The target is a DUF924 family protein from Aeromonas, or possibly one domain of it, and the starting design is a 69-residue minibinder with three helices. All structures and binding effects described here are inferred by computation rather than observed in experiments.

Target sequence: MQPWQPLLDFWFGDDSGDAPRAARQAPLWWGKSRETDALLAHRFGELAQAAAEGELAHWAEVPVGRLALILPLEHAESREQQARSVALFEALAAELADGPARETFEGFADFARRHQVIIQRFGRFPHRNTILGRTSTPEEAEFLQQPGSGF

Starting design: MSARELLLLAFIALEYVGATGPISDADEEEKDELIKKFYRVIKNPDTSEEEYKELADEMFKFINKVMKQ

Structure prediction before any mutation:
């Protein structure tokens, strides 16, 4: 078993469940509930910290491992971890031949850079303030009125 | 990168694209069919390099279509 398989199984599910896989995983994938955010922060925050400290460096040896390292970093409210997420998507794109695969990871890198800009500006994701019980600053409230503030 | 590794990468990217935004019911059905093909292909020990590449390419093209919506 690859060392990143438990993270992939958690995020994408596996074949062992009784219900259709998409039905089991849809709340995790698309949910913006306080419970889902707390679960993600707990399970992926520890992995993102370990990756930032280099403890999972062997995962970076293969593309699947690198993608698994990126998944928890994109949601982190940390400037350092956002920069790492952008760098990993950019590196994956650069390693792929020109074509549909490279286009995919260039798009993911762009999505990650949009996350990074917000963290660089506010130190957190303002669109999550309501669900996390946080009061928006005046600057965040103005930002939230803009298109794309919630992705 | 081997063709099999490219297919594994495409599979993870296919699952991730839903995190970038909502997708239509029709696209969800196409995604589900791609996932079914993936499991058939990856579980078959006789799958060729060409078959791995073809499915991976199909998956990346689907992902790119969805991201442009």
């Amino acid at each position: 078993m690859q060392p990143w398989q438990p993270l992939l199984d958690f995020w994408f599910g596996d074949d062992s469940g009784d219900a259709p896989r998409a039905a089991r995983q849809a709340p995790l994938w698309w949910g913006k509930s306080r419970e889902t955010d707390a679960l993600l922060a707990h399970r992926f925050g520890e992995l993102a910290q370990a990756a930032a400290e280099g403890e999972l460096a062997h995962w970076a040896e293969v593309p699947v491992g690198r993608l698994a390292l990126i998944l928890p970093l994109e949601h982190a409210e940390s400037r350092e971890q956002q920069a790492r997420s952008v760098a990993l998507f950019e590196a994956l794109a650069a390693e792929l031949a020109d074509g549909p695969a490279r286009e995919t990871f260039e798009g993911f890198a762009d999505f990650a850079r949009r996350h990074q800009v917000i963290i660089q500006r506010f130190g957190r994701f303002p669109h999550r303030n309501t669900i996390l019980g946080r009061t928006s600053t005046p600057e965040e409230a103005e930002f939230l009125q803009q298109p794309g503030s919630g992705f | 990168m081997s063709a099999r590794e490219l297919l594994l990468l495409a599979f993870i990217a296919l699952e991730y694209v839903g995190a970038t935004g909502p997708i239509s019911d029709a696209d969800e059905e196409e995604k589900d069919e791609l996932i079914k093909k993936f499991y058939r292909v990856i579980k078959n020990p006789d799958t060729s390099e060409e078959e791995y590449k073809e499915l991976a390419d199909e998956m990346f093209k689907f992902i790119n279509k969805v991201m442009k919506q």

The binder's first helix lies against a largely hydrophobic target surface that includes Phe12, Leu67, Phe105 and Phe108. Its third helix runs along the target stretch from Pro100 to Phe108, and its second reaches the target's Asp15 and Arg21. Each variant makes one mutation in the template, the best design so far, which is initially the starting design.

What happens with Y39H, in the binder's second helix?

Result: The prediction is essentially unchanged, and the template stays. Tyr39 packs against the target's Asp15 and hydrogen-bonds to Arg21, whereas the shorter histidine makes no lasting contact. Binder Ala19 meanwhile meets the target's Trp29. The tyrosine's contacts appear dispensable, or are offset by that gain.

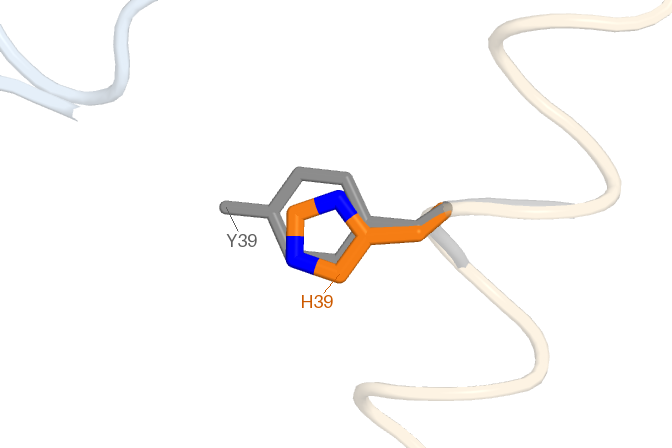
Y39H, with the old binder overlaid on the new pose and no target residue near enough to draw; close-ups show old side chains in gray, new ones in orange and target residues in blue. Each close-up shows one of several predicted models, with close polar atoms joined by dashes; a bond that most other predictions lack is treated as absent in the text.

How does E15Y, in the first helix, fare?

Result: It is predicted to be tolerated, but is not adopted. Glu15 lies against the target's Phe12 and forms a salt bridge with Arg21. Tyrosine keeps neither, and binder Ile12 and Ala13 lose the target's Val64 and Phe105, respectively. The contacts do not explain why this costs so little.

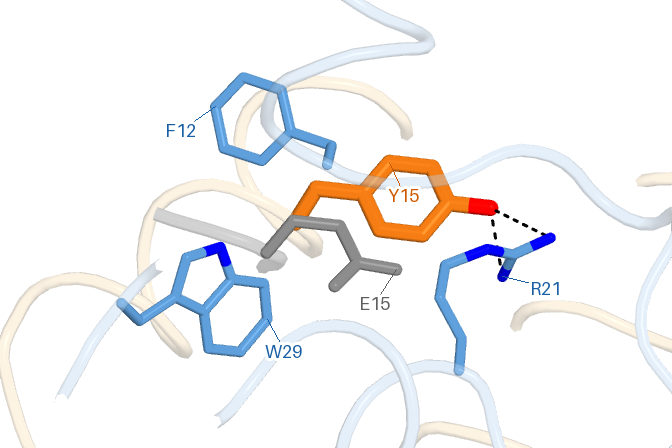
E15Y with target residues Phe12, Arg21 and Trp29.

What about threonine at the same position, E15T?

Result: This variant scores level with the template, which is retained. The pose shifts, and the short, neutral threonine only grazes the target's Trp11. Both replacements give up the salt bridge without a clear penalty, suggesting that it contributes little.

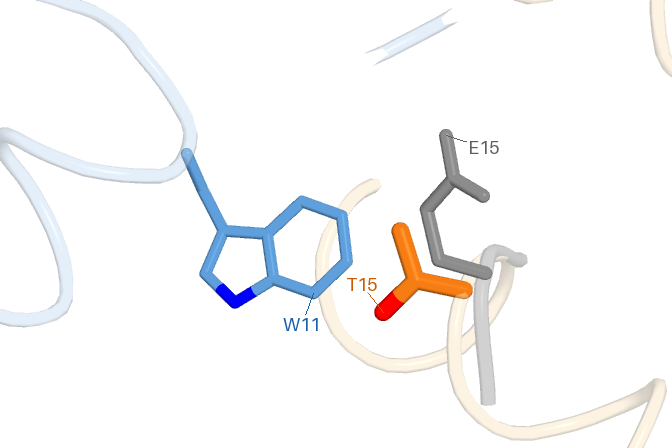
E15T with target residue Trp11, the old binder overlaid on the new pose.

What does N64Q do in the third helix?

Result: Predicted affinity decreases sharply, and the mutation is dropped. Asn64 hydrogen-bonds to the target backbone at Pro100 and Thr104, and also packs against and hydrogen-bonds to Glu103 and Thr104. Glutamine carries the same amide one carbon farther out, which may overshoot these partners. The variant yields no reliable pose, so its contacts cannot be read.

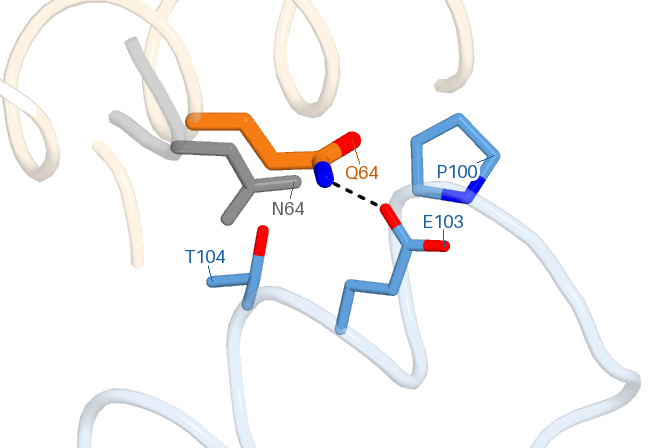
N64Q with target residues Pro100, Glu103 and Thr104.

How does L9T, in the first helix, compare?

Result: It comes out behind in the prediction and is set aside. Leu9 rests on the target's Pro63, Leu96 and Phe105, but threonine reaches only Phe105. The pose moves, separating binder Tyr16 from target Phe89 and binder Ile63 from target Phe108. A smaller, more polar residue probably fills this hydrophobic patch poorly.

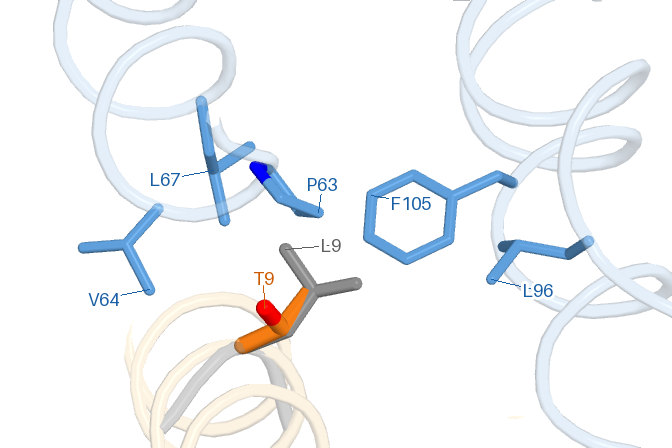
L9T with target residues Pro63, Val64, Leu67, Leu96 and Phe105.

What follows from A13G, one turn along that helix?

Result: Predicted affinity holds about steady, and the template stands. Ala13 packs against the target's Phe105 and Phe108, while glycine merely brushes Phe108. The binder shifts, and its Leu9 loses the target's Leu96 and Phe105. Even so, the alanine's methyl group seems to be optional.

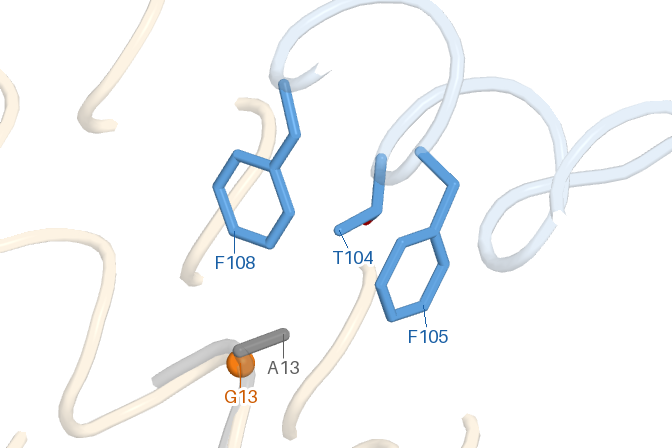
A13G with target residues Thr104, Phe105 and Phe108.

How does N64H fare in the third helix?

Result: It scores below the template and is rejected. Histidine keeps packing and hydrogen bonding with the target's Glu103, but loses asparagine's bonds to Pro100 and Thr104. Binder Lys68 also loses its salt bridge to Glu103, and binder Ile63 leaves target Phe108. Together with the glutamine variant, this suggests that the site needs asparagine's compact geometry, beyond an ability to hydrogen-bond.

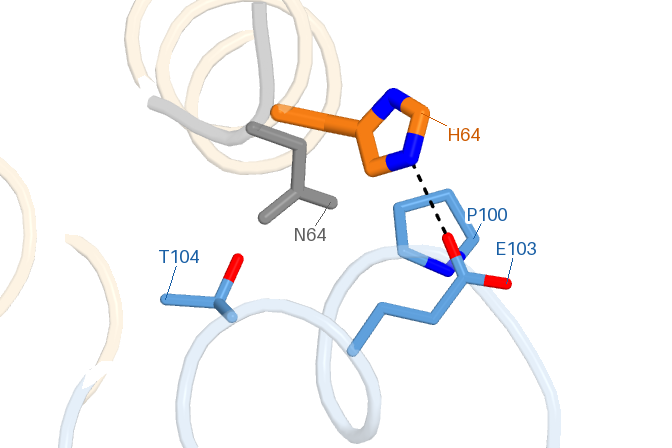
N64H with target residues Pro100, Glu103 and Thr104.

What is the effect of M67T, near the end of the third helix?

Result: The mutation is predicted to be damaging and is not kept. Met67 stretches across the target's Thr104, Gly107 and Phe108, whereas threonine holds no steady contact. A long, flexible, nonpolar side chain likely suits the room left by the target's glycine.

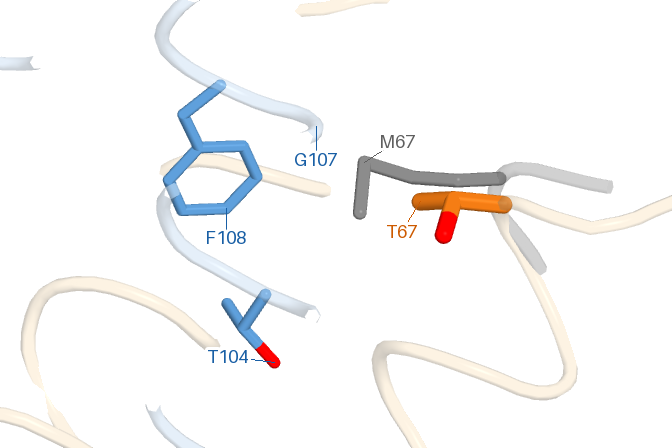
M67T with target residues Thr104, Gly107 and Phe108.

What happens with D32F, in the second helix?

Result: The variant ties with the template, which remains in place. Asp32 has no persistent partner, while phenylalanine packs against the target's Pro20, Arg21 and Arg24. In the shifted pose, binder Phe11 meets target Phe12 and binder Tyr16 meets target Phe111. Added contact does not necessarily raise predicted affinity.

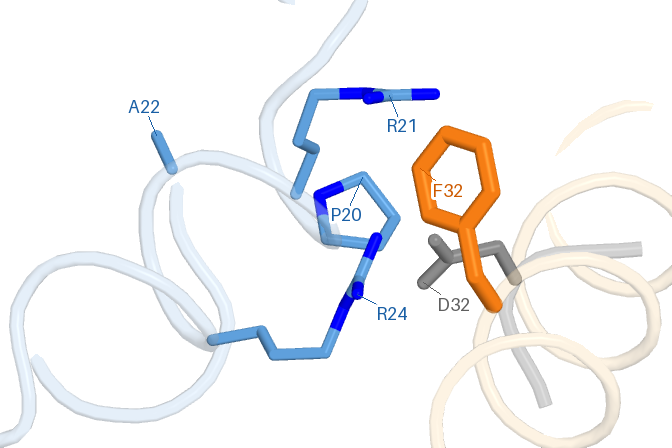
D32F with target residues Pro20, Arg21, Ala22 and Arg24.

How does L8E, in the binder's first helix, compare?

Result: It comes out far ahead in the prediction and becomes the template. Both leucine and glutamate only skim the target's Val64. Elsewhere, binder Tyr16 gains target Phe111 and binder Ala19 gains target Trp29, while binder Met1 and Leu9 lose target Leu96 and binder Ile12 loses target Val64.

A charged residue may suit this edge position better and let the helix settle differently. However, each new contact has already appeared in a variant that brought no benefit, so the contacts alone do not explain the large gain.

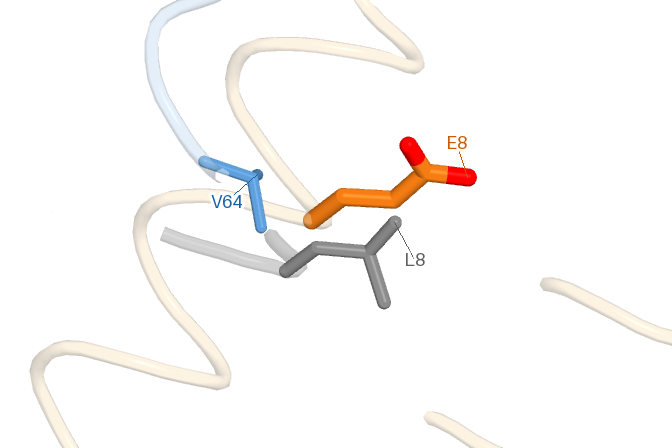
L8E with target residue Val64.

What does A19S, late in the first helix, do to this template?

Result: Predicted affinity increases, and the template now carries both L8E and A19S. Serine preserves alanine's packing against the target's Trp29 and adds a backbone hydrogen bond to Trp30. Binder Leu9 also picks up target Val64. The small polar residue plausibly helps seat this end of the helix beside the tryptophans.

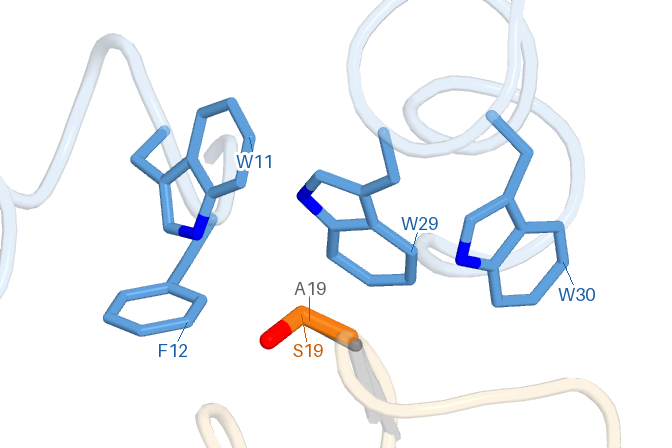
A19S with target residues Trp11, Phe12, Trp29 and Trp30.

How does I63T, in the third helix, fare?

Result: It makes little difference to the prediction and is not carried forward. Ile63 touches the target's Thr104 and Phe108. Threonine retains Phe108 alone, and binder Met1 regains target Leu96. Being branched like isoleucine, threonine may preserve enough of the shape needed here.

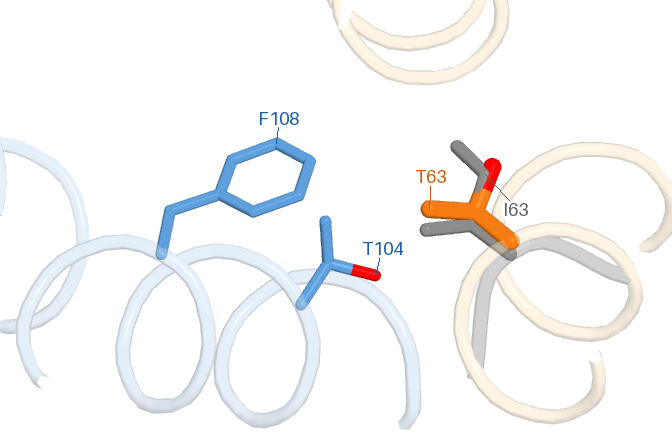
I63T with target residues Thr104 and Phe108.

What is the effect of I12V, in the first helix?

Result: The change is predicted to be neutral, so the template keeps isoleucine. Ile12 packs against the target's Leu8 and Leu67. Valine holds both and also touches Val64, so either branched hydrophobic residue appears adequate.

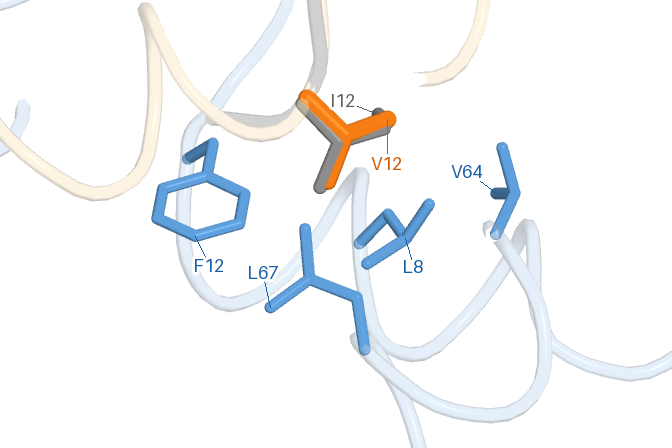
I12V with target residues Leu8, Phe12, Val64 and Leu67.

What about T20F, at the end of the first helix?

Result: This variant scores far below the template and is discarded. Thr20 rests on the target's Phe111, and phenylalanine reaches both Phe111 and Phe108. Binder Met1 regains target Leu96, but binder Tyr16 loses Phe111 and binder Leu9 loses target Val64. The bulky ring may displace the tyrosine and disturb the helix's fit.

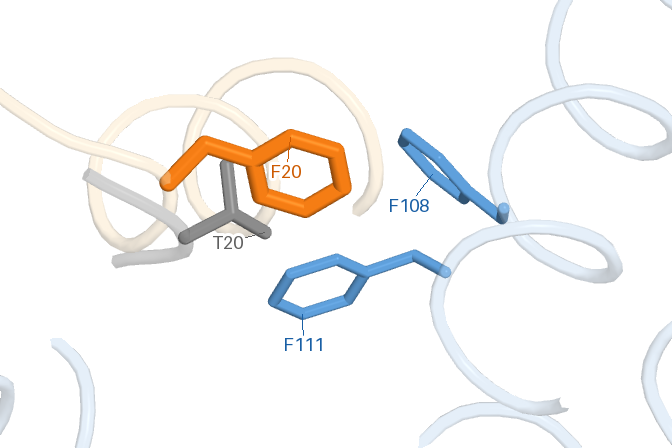
T20F with target residues Phe108 and Phe111.

How does A13R, in the middle of the first helix, compare?

Result: It is predicted to be severely damaging, leaving the template as it is. Ala13 here touches just the target's Phe108, while arginine extends to Thr104 and Phe105 as well. Although binder Met1 recovers target Leu96, binder Tyr16 loses its hydrogen bond to target Glu74 and its packing with Phe89 and Phe111. A long, charged side chain probably crowds this hydrophobic site and dislodges the tyrosine.

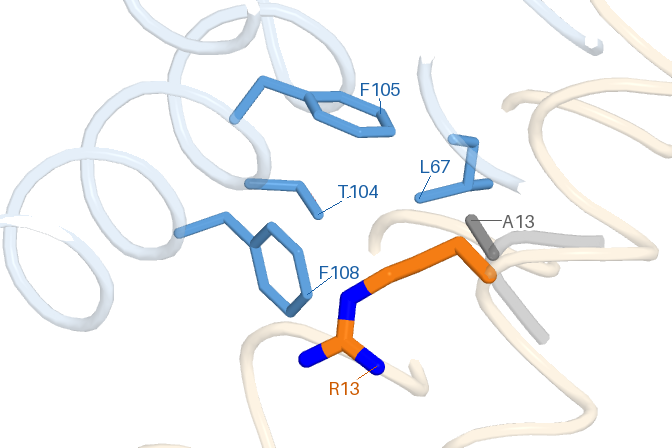
A13R with target residues Leu67, Thr104, Phe105 and Phe108.

What happens with M1R, at the binder's N-terminus?

Result: Predicted affinity decreases, and methionine stays. Both residues pack against the target's Pro63. Arginine adds a salt bridge with Glu95 but also approaches the positively charged Arg66, and that repulsion may outweigh the attraction.

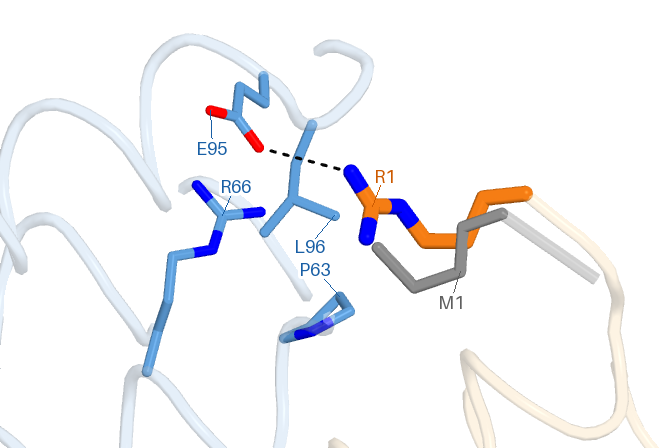
M1R with target residues Pro63, Arg66, Glu95 and Leu96.

How does A13L fare in the first helix?

Result: It comes out far behind in the prediction and is not adopted. Leucine adds the target's Leu67 and Phe105 to alanine's contact with Phe108, and binder Ser19 gains target Trp11. However, binder Tyr16 loses target Phe89 and Phe111, and binder Met67 loses target Thr104. Since glycine is tolerated on the earlier template while both arginine and leucine are harmful, size is the likely limit here.

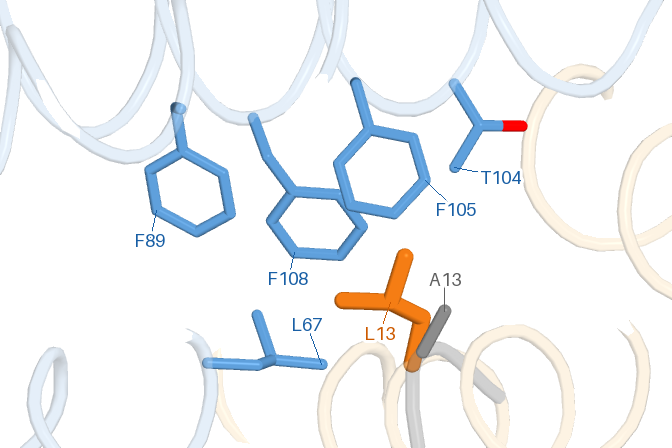
A13L with target residues Leu67, Phe89, Thr104, Phe105 and Phe108.

The best design overall carries L8E and A19S. It scores far above the starting design in the prediction, and its interface is modelled with confidence.

Final design: MSARELLELAFIALEYVGSTGPISDADEEEKDELIKKFYRVIKNPDTSEEEYKELADEMFKFINKVMKQ

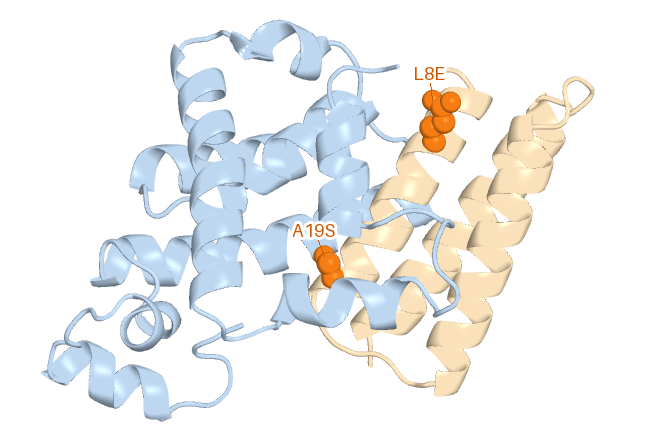
The whole final complex, with the target in pale blue, the binder in pale orange and the side chains that differ from the start as orange spheres.

Against this target, the predictions favor a first helix that fits closely without crowding. Binder position 9 needs a hydrophobic side chain such as leucine, position 12 accepts isoleucine or valine, and positions 13 and 20 do best kept small. Binder Tyr16 is never mutated, but it sits among the target's aromatic residues and hydrogen-bonds to Glu74, and the bulky substitutions nearby all cost it contacts. Glutamate is preferred to leucine at binder position 8, and serine to alanine at 19, beside the target's Trp29 and Trp30.

On the third helix, the predictions favor Asn64 for hydrogen bonds to the target's Pro100, Glu103 and Thr104, and a long nonpolar residue such as Met67 over the target's Gly107 and Phe108. Binder Phe60 also packs along this stretch, though its importance is untested. Binder positions 15, 32, 39 and 63 tolerate the changes tried. The changes to avoid are bulk at 13 or 20, larger polar residues at 64, short polar residues at 9 or 67, and a positive side chain at position 1, near the target's Arg66.